The target is a HicB family antitoxin from a type II toxin-antitoxin system of Desulfovibrionaceae: MKFPVVICKSENTDYGAWLPDFPGCYPLSATLDGLLTEVQSAVEEWMEGQEPDKFPVPSSLDDVLKNEDAKGQTILLVDIDTSFLDTTTQRINITMPRYALNLIDKAAKKHGLTRSGFLVEAAKAYA

The starting binder is an antibody Fv, with a heavy and a light variable domain: VH: QVQLVESGGGLVKPGGSLRLSCAASGFTFSSYSMTWIRQAPGQGLEWVSYISRDGDLKYYADSVKGRFTISRDNAKNSLFLQMNSLRVEDTAVYYCARTRYYRGPDVWGQGTTVTVSS VL: DIQMTQSPSSLSASVGDRVTITCRASQSIIEGLNWYQQKPGKAPKLLIYAASYLESGVPSRFSGSGSGTDFTLTISSLQPEDFATYYCQQFDFSGRYTFGQGTRLEIK

The two are predicted to dock like this:
């Protein structure tokens, strides 16, 4: 799903952006490529704690070009991966060393989580 | 439950050094930028430093630039503030905070007290 | 650097009153203004983000408004638990956070 992203960069600053469809969303990076990665993360953070049906509909580029705050700025259409909004549970089979499974179950119990819940949180932590 | 716990505060003489630590739990630490914010006795909030999720970007308030160094260890879910050449005006409660792009500092620790006195 | 100036510095009010606190930026900002509540001996708590969006779990009697340089936090009917110090905060695109000096709300 493509969203307009307004790039804010001067000679003396890092790359910043604001997203017209995501109020208060201000990703930063030292590089433009890094900024595009930060945009995805910032949108995911913006949605945290919100129902998937609250995900914004993209503004048109024409509407953003009329926005006085975007005048003189570079505007990119950035593809946002919406797969993180899919909360459907999928059954999977995995194999692992017994000691690793014991560590996972011990950690899950310590945090008051199920095995599956802990694996999801651990994957977020490592990513 | 999202939790941040600061440590390493104490009493130090002017010109001395301290290292503050912040232990994070209950969230994916490596996915969030982090900040240090301080509050002098009876005073308002003052932003001190910012670090991006991977540590590539670091920013400092002018009052601490060149003296303080922010760092993080994502493998240990830990944030640090190395404070050198401490001054009396650095006396404050120091908070670590998780930063969200749309919300700024949204989860705060309870703070650790730094006292710089002769 | 953007400076944030809050008004008033302190305010006395009664339970049930409508209270308005203002925050003025030294230059225009793009909806990047937050409001925080701090009670004595406690860490600040986020109330309002992006000028007007209510943080999850915050009572609906709190509201924010404004754009450009002038921003307002409103409490429509004060409750006993609302007596605290309130701070506005902005994030600039150079990675700096700036807080207002605070507004202390006291019981009358």
């Amino acid at each position: 799903m493509k969203f307009p992203v307004v790039i804010c960069k001067s000679e003396n600053t890092d790359y910043g952006a604001w997203l017209p469809d995501f109020p208060g969303c201000y990703p930063l990076s030292a590089t433009l490529d890094g900024l595009l990665t930060e945009v995805q993360s910032a949108v995911e953070e913006w949605m945290e704690g919100q129902e998937p049906d609250k995900f914004p509909v993209p503004s048109s580029l024409d509407d953003v070009l009329k926005n006085e705050d975007a005048k003189g700025q570079t505007i990119l259409l950035v593809d946002i991966d919406t797969s993180f909004l899919d909360t459907t549970t999928q059954r999977i089979n995995i194999t692992m060393p017994r000691y690793a499974l014991n560590l996972i179950d011990k950690a899950a119990k310590k945090h008051g989580l199920t095995r599956s819940g802990f694996l999801v949180e651990a994957a977020k932590a490592y990513a | 439950q999202v939790q941040l716990v600061e440590s390493g505060g104490g009493l130090v003489k002017p010109g001395g050094s301290l290292r503050l630590s912040c232990a994070a739990s209950g969230f994916t630490f490596s996915s969030y930028s982090m900040t240090w914010i301080r509050q002098a006795p009876g005073q308002g909030l003052e932003w001190v430093s910012y670090i991006s999720r991977d540590g590539d970007l670091k920013y400092y308030a002018d009052s601490v630039k060149g003296r303080f160094t922010i760092s993080r260890d994502n493998a240990k879910n830990s944030l640090f503030l190395q404070m050198n050449s401490l001054r009396v005006e650095d006396t404050a409660v120091y908070y670590c905070a998780r930063t969200r792009y749309y919300r700024g500092p949204d989860v705060w620790g309870q703070g650790t007290t730094v006292t710089v006195s002769s | 650097d953007i400076q944030m100036t809050q008004s008033p510095s302190s305010l006395s009010a009664s339970v049930g009153d409508r209270v308005t606190i203002t925050c003025r930026a030294s230059q225009s900002i793009i909806e990047g203004l937050n409001w925080y509540q701090q009670k004595p001996g406690k860490a600040p708590k986020l109330l309002i983000y992006a000028a007007s969006y209510l943080e999850s779990g915050v009572p609906s009697r709190f509201s924010g408004s404004g754009s450009g340089t002038d921003f307002t936090l409103t409490i429509s009917s004060l409750q006993p638990e609302d007596f605290a110090t309130y701070y506005c905060q902005q994030f600039d695109f150079s990675g700096r956070y700036t807080f207002g000096q605070g507004t202390r709300l006291e019981i009358k």

The site centres on the target loop from P23 to A30, which includes Y26. Around it lie a helix bearing E38, A42, E45 and W46, the loop residues T13, D14 and E48, strand residues including C8 and W18, and D69 on another helix.

Antibody residues carry the prefix H: or L: and are numbered sequentially along each chain, while target residues have no prefix. Each variant is compared with the parent, meaning the best design so far. All structures and outcomes here are computed, and none is measured by experiment.

Could H:Y59D weaken the interaction with the target? Yes, it likely weakens it greatly. In the parent, this CDR-H2 tyrosine hydrogen bonds to D14, whereas the variant cannot be placed on the target with any confidence. Aspartate is much shorter and would bring a negative charge near another carboxylate, so lost reach and repulsion are both plausible causes. The tyrosine stays.

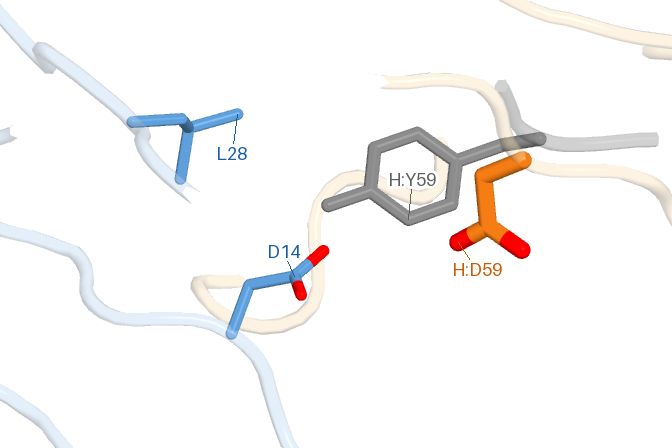
H:Y59D beside D14 and L28, with the old side chain in gray, the new one in orange and target residues in blue. Here and below, any dashes link polar atoms that lie close in one sampled model; the description keeps to bonds found in a majority of the models.

With H:T28W, would the binder hold the target more firmly? No, it is predicted to hold about as firmly as before. The CDR-H1 threonine rests against A125, near the target's C-terminus, and hydrogen bonds to its backbone. Tryptophan gives up that bond and spreads across H111, F118, E121, A122 and A125, while H:Y101 loses its backbone bond to E45. The broader contact outside the main site brings no net gain, and the change is dropped.

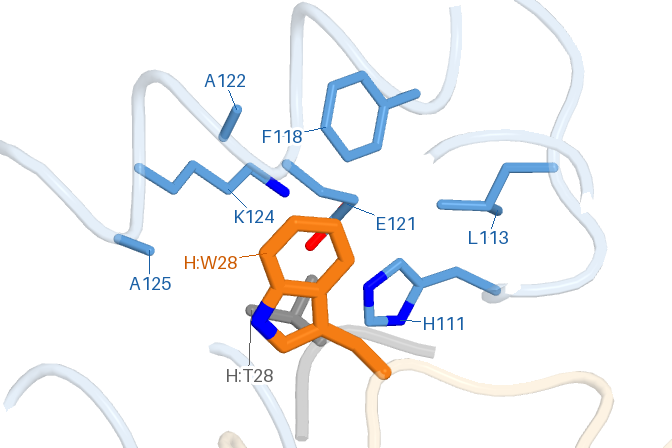
H:T28W with H111, F118, E121, A122 and A125.

Does H:Y101F reduce binding to the target? No, predicted binding holds. This CDR-H3 tyrosine lies against Y26, P27, A42 and E45, hydrogen bonding to E38 and, through its own backbone, to E45. Phenylalanine still touches E45 and forms a bond between its backbone and that of Y26, but loses the other contacts. The hydroxyl therefore seems dispensable, although removing it offers no advantage and the parent keeps tyrosine.

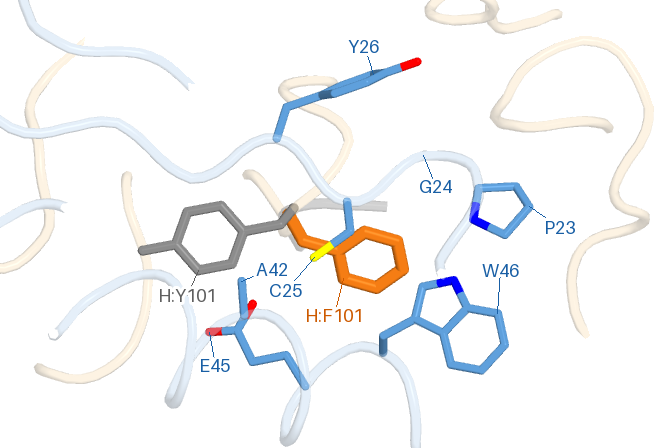
H:Y101F with Y26, A42 and E45.

Does the H:Y102T variant retain less affinity than the parent? No, it is predicted to have more. The tyrosine, also in CDR-H3, leans on E45 and W46 and bonds to the backbones of G24 and E45. Threonine settles against C25 and W46 and hydrogen bonds to E45 through both its side chain and its backbone, though L:A50 loses touch with P23. A compact residue offering a methyl and a hydroxyl may fit between the target's loop and helix better than a large ring. This variant becomes the parent.

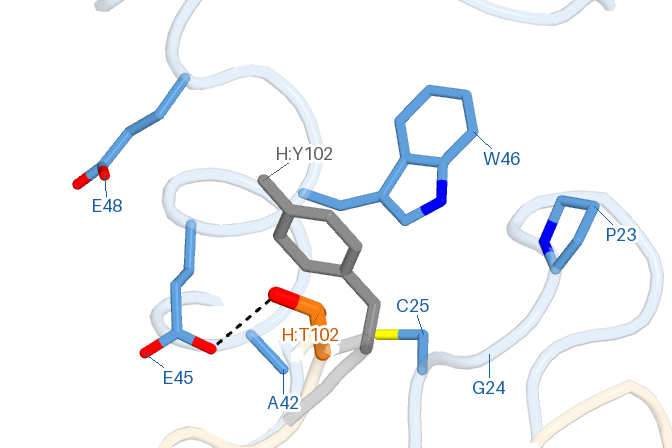
H:Y102T with G24, C25, E45 and W46.

Could L:Y53K weaken the interaction? Yes, it is expected to. In the current parent, this CDR-L2 tyrosine sits against W46. Lysine reaches the same residue, and L:E31 even gains a backbone bond to Y26, so the contacts alone do not explain the decline. One possibility is that a flexible, charged chain is a poorer partner for this tryptophan than a flat aromatic ring. Tyrosine is kept.

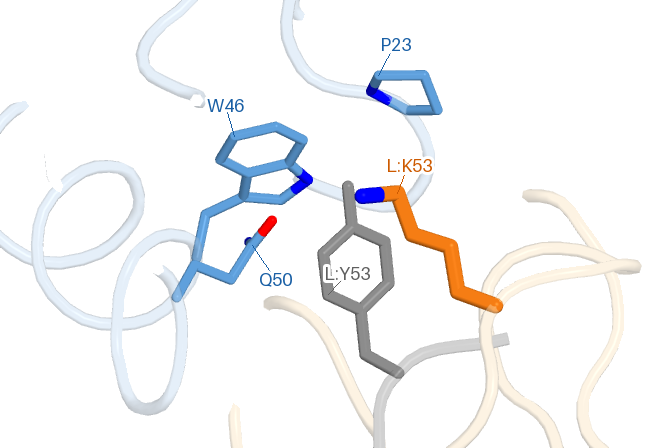
L:Y53K with P23, W46 and Q50.

Would H:F27Y give the binder a firmer grip? No, the modelled grip is much the same. Neither phenylalanine nor tyrosine makes a lasting contact with the target from this CDR-H1 position. The added hydroxyl apparently finds no partner there, and the parent is unchanged.

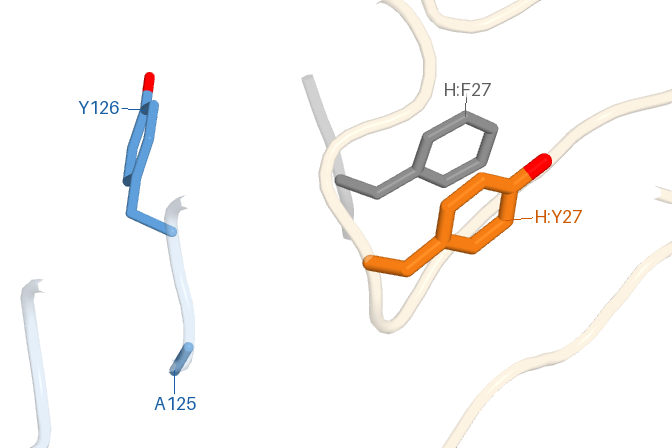
H:F27Y with the target's A125 and Y126.

Does L:Y49G reduce binding? No, computed binding stays level. This framework tyrosine only grazes E48, and glycine has no stable contact at all. The salt bridge from H:R100 to E45 and both hydrogen bonds from H:T102 to E45 also disappear. Their loss at no evident cost suggests that threonine's earlier benefit owes more to its fit than to those bonds. The change is not carried forward.

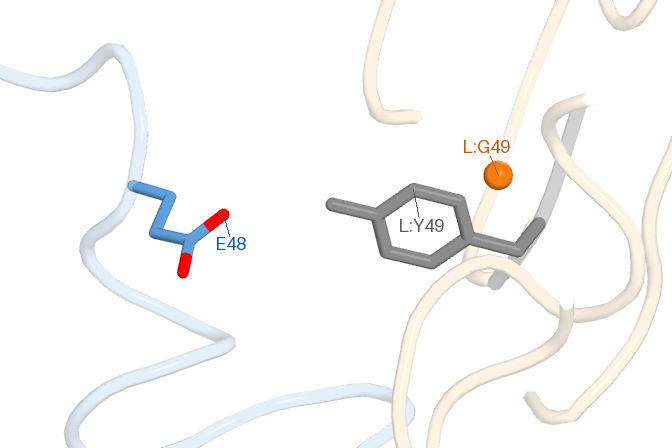
L:Y49G with the target's E48.

Does the H:R103K variant retain less affinity than the parent? No, it is predicted to retain about the same. The CDR-H3 arginine hydrogen bonds to the backbone of E48. Lysine keeps the positive charge but loses steady contact with the target, while neighbouring H:T102 comes to rest against E45. The bond to E48 appears to be minor or easily offset, and arginine remains.

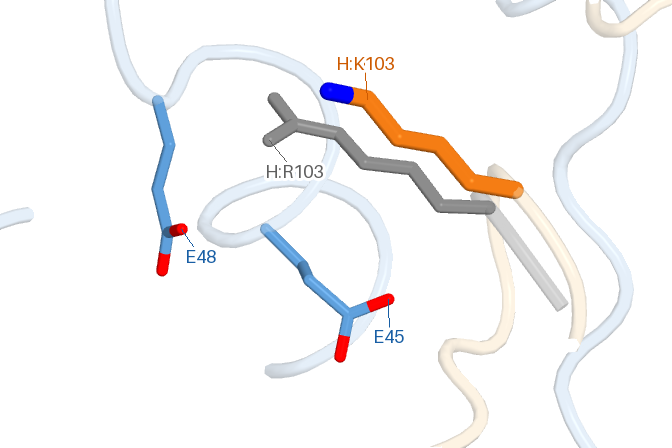
H:R103K with E45 and E48.

Could H:L57S + H:R103L weaken the interaction? Yes, the prediction is a large loss. H:L57, in CDR-H2, covers D14, L28, S29 and A30, and serine replaces all of this with a hydrogen bond to D14. Leucine at H:103 gives up the bond to E48 and meets G24 and Y26 instead.

The antibody also shifts on the target. H:R100 loses its salt bridge with E48 and H:Y101 leaves Y26 and P27, which new contacts with E45 and the Y26 backbone evidently fail to make up for. Stripping away the nonpolar cover at H:57 is a plausible cause, but neither change is tested alone, and the loss of charge at H:103 could matter too. Both are discarded.

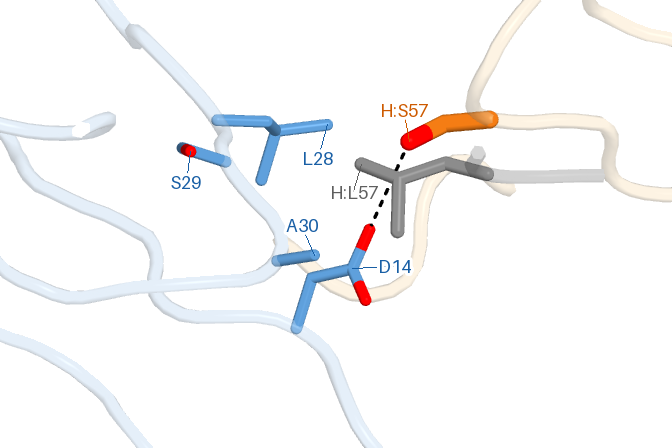
H:L57S with D14, L28, S29 and A30.

With H:R53S, would the binder hold on more firmly? No, it is expected to hold less firmly. This CDR-H2 arginine forms a salt bridge with E38, whereas the short, neutral serine makes no consistent target contact. With no other contact changing, the result suggests that E38 is best met by a long, positively charged side chain. The parent stands.

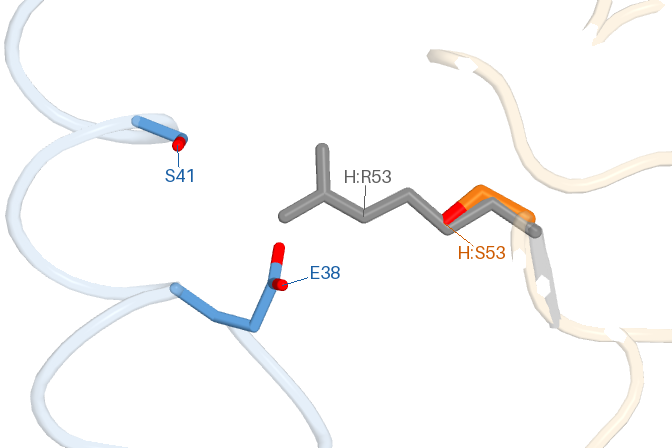
H:R53S with E38 and S41.

Does L:E31D reduce binding? No, it increases predicted binding. The CDR-L1 glutamate simply rests on P23. Aspartate keeps that contact and adds hydrogen bonds to the G24 backbone and to Y26, the latter through both its side chain and its backbone. L:A50 returns to P23 and L:D92 meets Y26, while the H:R100 bridge to E45 and the L:I30 backbone bond to Y26 are lost. Since the charge is the same, the gain probably comes from geometry, with the shorter side chain sitting more snugly against the loop. This is the new parent.

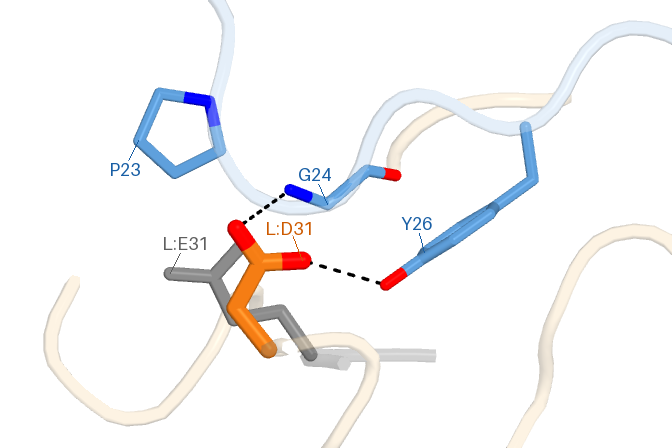
L:E31D with P23, G24 and Y26.

Does the H:R53K + L:F91R + L:S94N variant retain less affinity than the parent? No, its predicted affinity is higher. Lysine at H:53 preserves the salt bridge with E38, consistent with a preference for positive charge there. In CDR-L3, arginine at L:91 lies against Y26 as phenylalanine did and adds a hydrogen bond to the G24 backbone, something its nonpolar predecessor's side chain cannot do. Asparagine at L:94 reaches T13, where serine had no regular partner.

Elsewhere, L:S28 gains a bond to D69 and the L:I29 backbone bonds to Y26, while L:D92 leaves Y26 and L:F93 leaves G16. The credit cannot be divided among the three changes, and they are carried forward together.

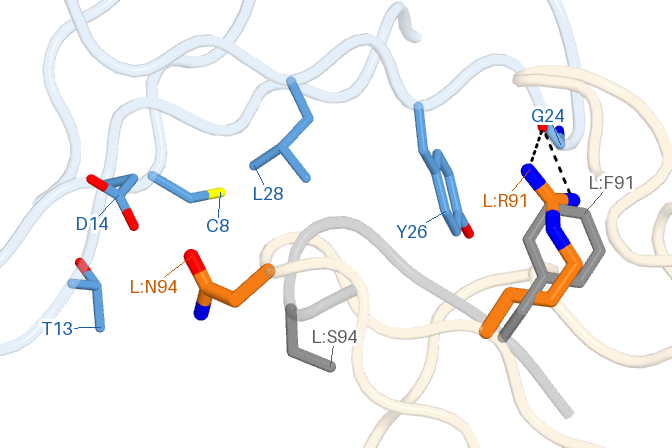
L:F91R + L:S94N with T13, G24 and Y26.

Could H:Y32N + L:F93M weaken the interaction? That is unlikely, as the pair should strengthen it. H:Y32 in CDR-H1 bonded to E48 in the starting design but has no steady contact in this parent, and asparagine has none either. In CDR-L3, methionine keeps phenylalanine's contacts with W18 and Y26 and loses the one with C8. A flexible nonpolar chain might adapt better to those two rings, but the contacts show no clear reason for the gain, and an indirect effect from H:32 is possible. Both changes join the parent.

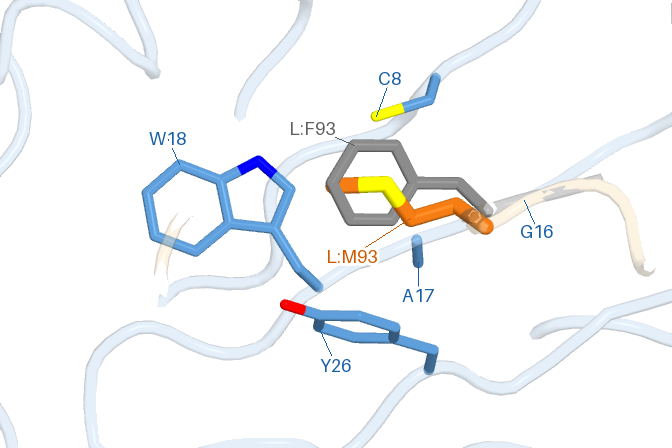
L:F93M with C8, W18 and Y26.

Would L:I30Q + L:A50L make the binder hold more firmly? No, the computed hold is weaker. Isoleucine in CDR-L1 nestles against W18 and D69, and glutamine abandons both for a hydrogen bond to the G24 backbone. In CDR-L2, the small alanine touches P23, whereas leucine meets G24 and W46. L:Y53 picks up Q50, but H:Y50 leaves L28, H:Y101 loses its backbone bond to Y26, and L:S28 loses its bond to D69. Lost nonpolar contact at L:30, extra bulk at L:50, or both may disturb the fit. Neither change is kept.

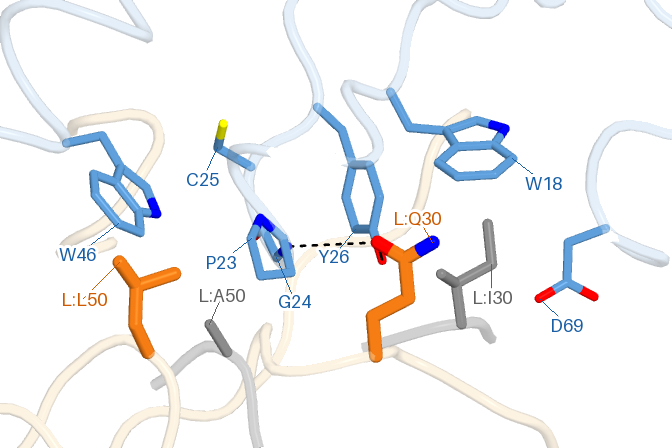
L:I30Q + L:A50L with W18, P23, G24, W46 and D69.

Does H:T102K + L:G95A reduce binding? Yes, it reduces predicted binding. Lysine still touches W46 and bonds to its backbone, but gives up threonine's contacts with C25 and E45. Next door, H:Y101 gains contact with E45 yet loses its bonds to the Y26 and L28 backbones, and H:L57 slips off D14. At L:95 in CDR-L3, glycine and alanine alike only brush L28. The long lysine may fit poorly, as the bulky tyrosine seemed to, though replacing glycine could also strain CDR-L3. The parent is retained.

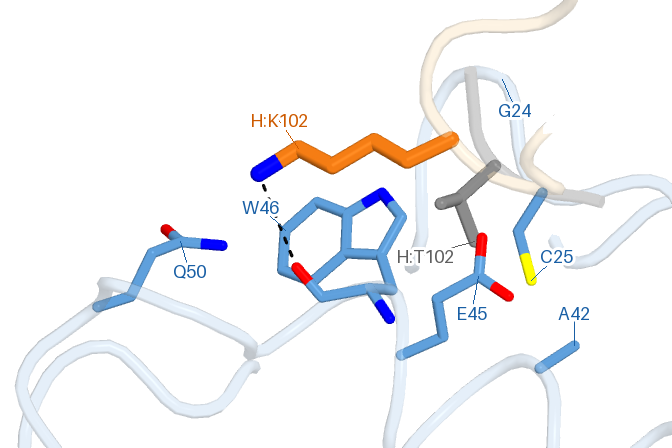
H:T102K with C25, E45 and W46.

Does H:R103K, applied to the present parent, leave it with less affinity? No, the predicted affinity is again about the same. Arginine's hydrogen bond to the E48 backbone disappears, and lysine finds no replacement. The same result in two different parents supports the idea that this bond contributes little. Arginine stays.

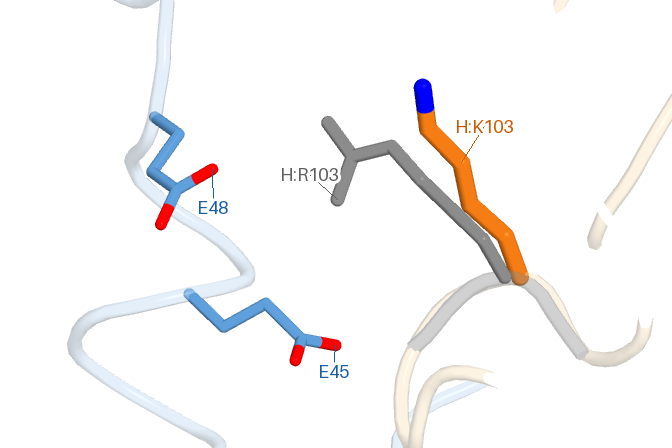
H:R103K in the later parent, with E45 and E48.

The best design overall carries H:Y32N + H:R53K + H:Y102T + L:E31D + L:F91R + L:F93M + L:S94N. It is predicted to bind far better than the starting antibody, with a confidently modelled interface.

Its sequence is: VH: QVQLVESGGGLVKPGGSLRLSCAASGFTFSSNSMTWIRQAPGQGLEWVSYISKDGDLKYYADSVKGRFTISRDNAKNSLFLQMNSLRVEDTAVYYCARTRYTRGPDVWGQGTTVTVSS VL: DIQMTQSPSSLSASVGDRVTITCRASQSIIDGLNWYQQKPGKAPKLLIYAASYLESGVPSRFSGSGSGTDFTLTISSLQPEDFATYYCQQRDMNGRYTFGQGTRLEIK

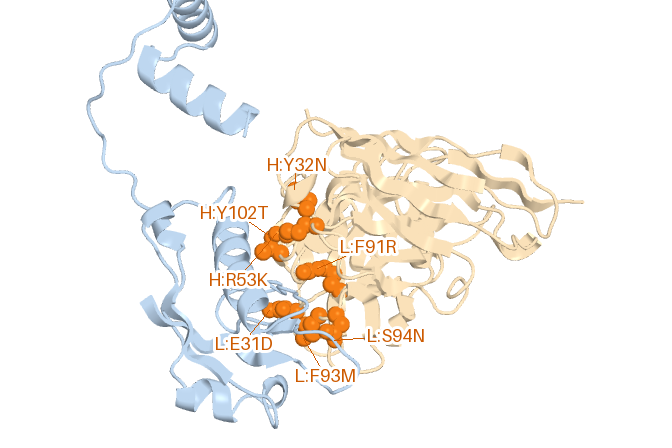
The whole final complex, with the target in pale blue, the binder in pale orange and side chains that differ from the start as orange spheres.

For this target, the predictions favor a close fit around the loop from P23 to A30. On the light chain, that means a short aspartate at L:31 bonding to G24 and Y26, and an aromatic residue at L:53 against W46. Nonpolar side chains at L:30 and L:93 cover W18, a small L:A50 touches P23, and L:R91 and L:N94 reach G24 and T13, although these choices are supported only in combination with others.

On the heavy chain, the predictions favor a compact threonine at H:102 against C25 and W46, and an aromatic ring at H:101, with or without its hydroxyl. They also favor a long positive side chain at H:53 for E38, tyrosine at H:59 for D14, and probably leucine at H:57 over L28 to A30. H:R100 pairs with E45 and E48 in the final model, but is never changed directly.

They argue against placing an acid at H:59, removing the charge at H:53 or putting lysine at L:53, and more tentatively against large side chains at H:102. The changes tried at H:27, H:28 and L:49, like lysine at H:103, offer no predicted gain, so a good fit within the main site appears to matter more than extra contact around its edges.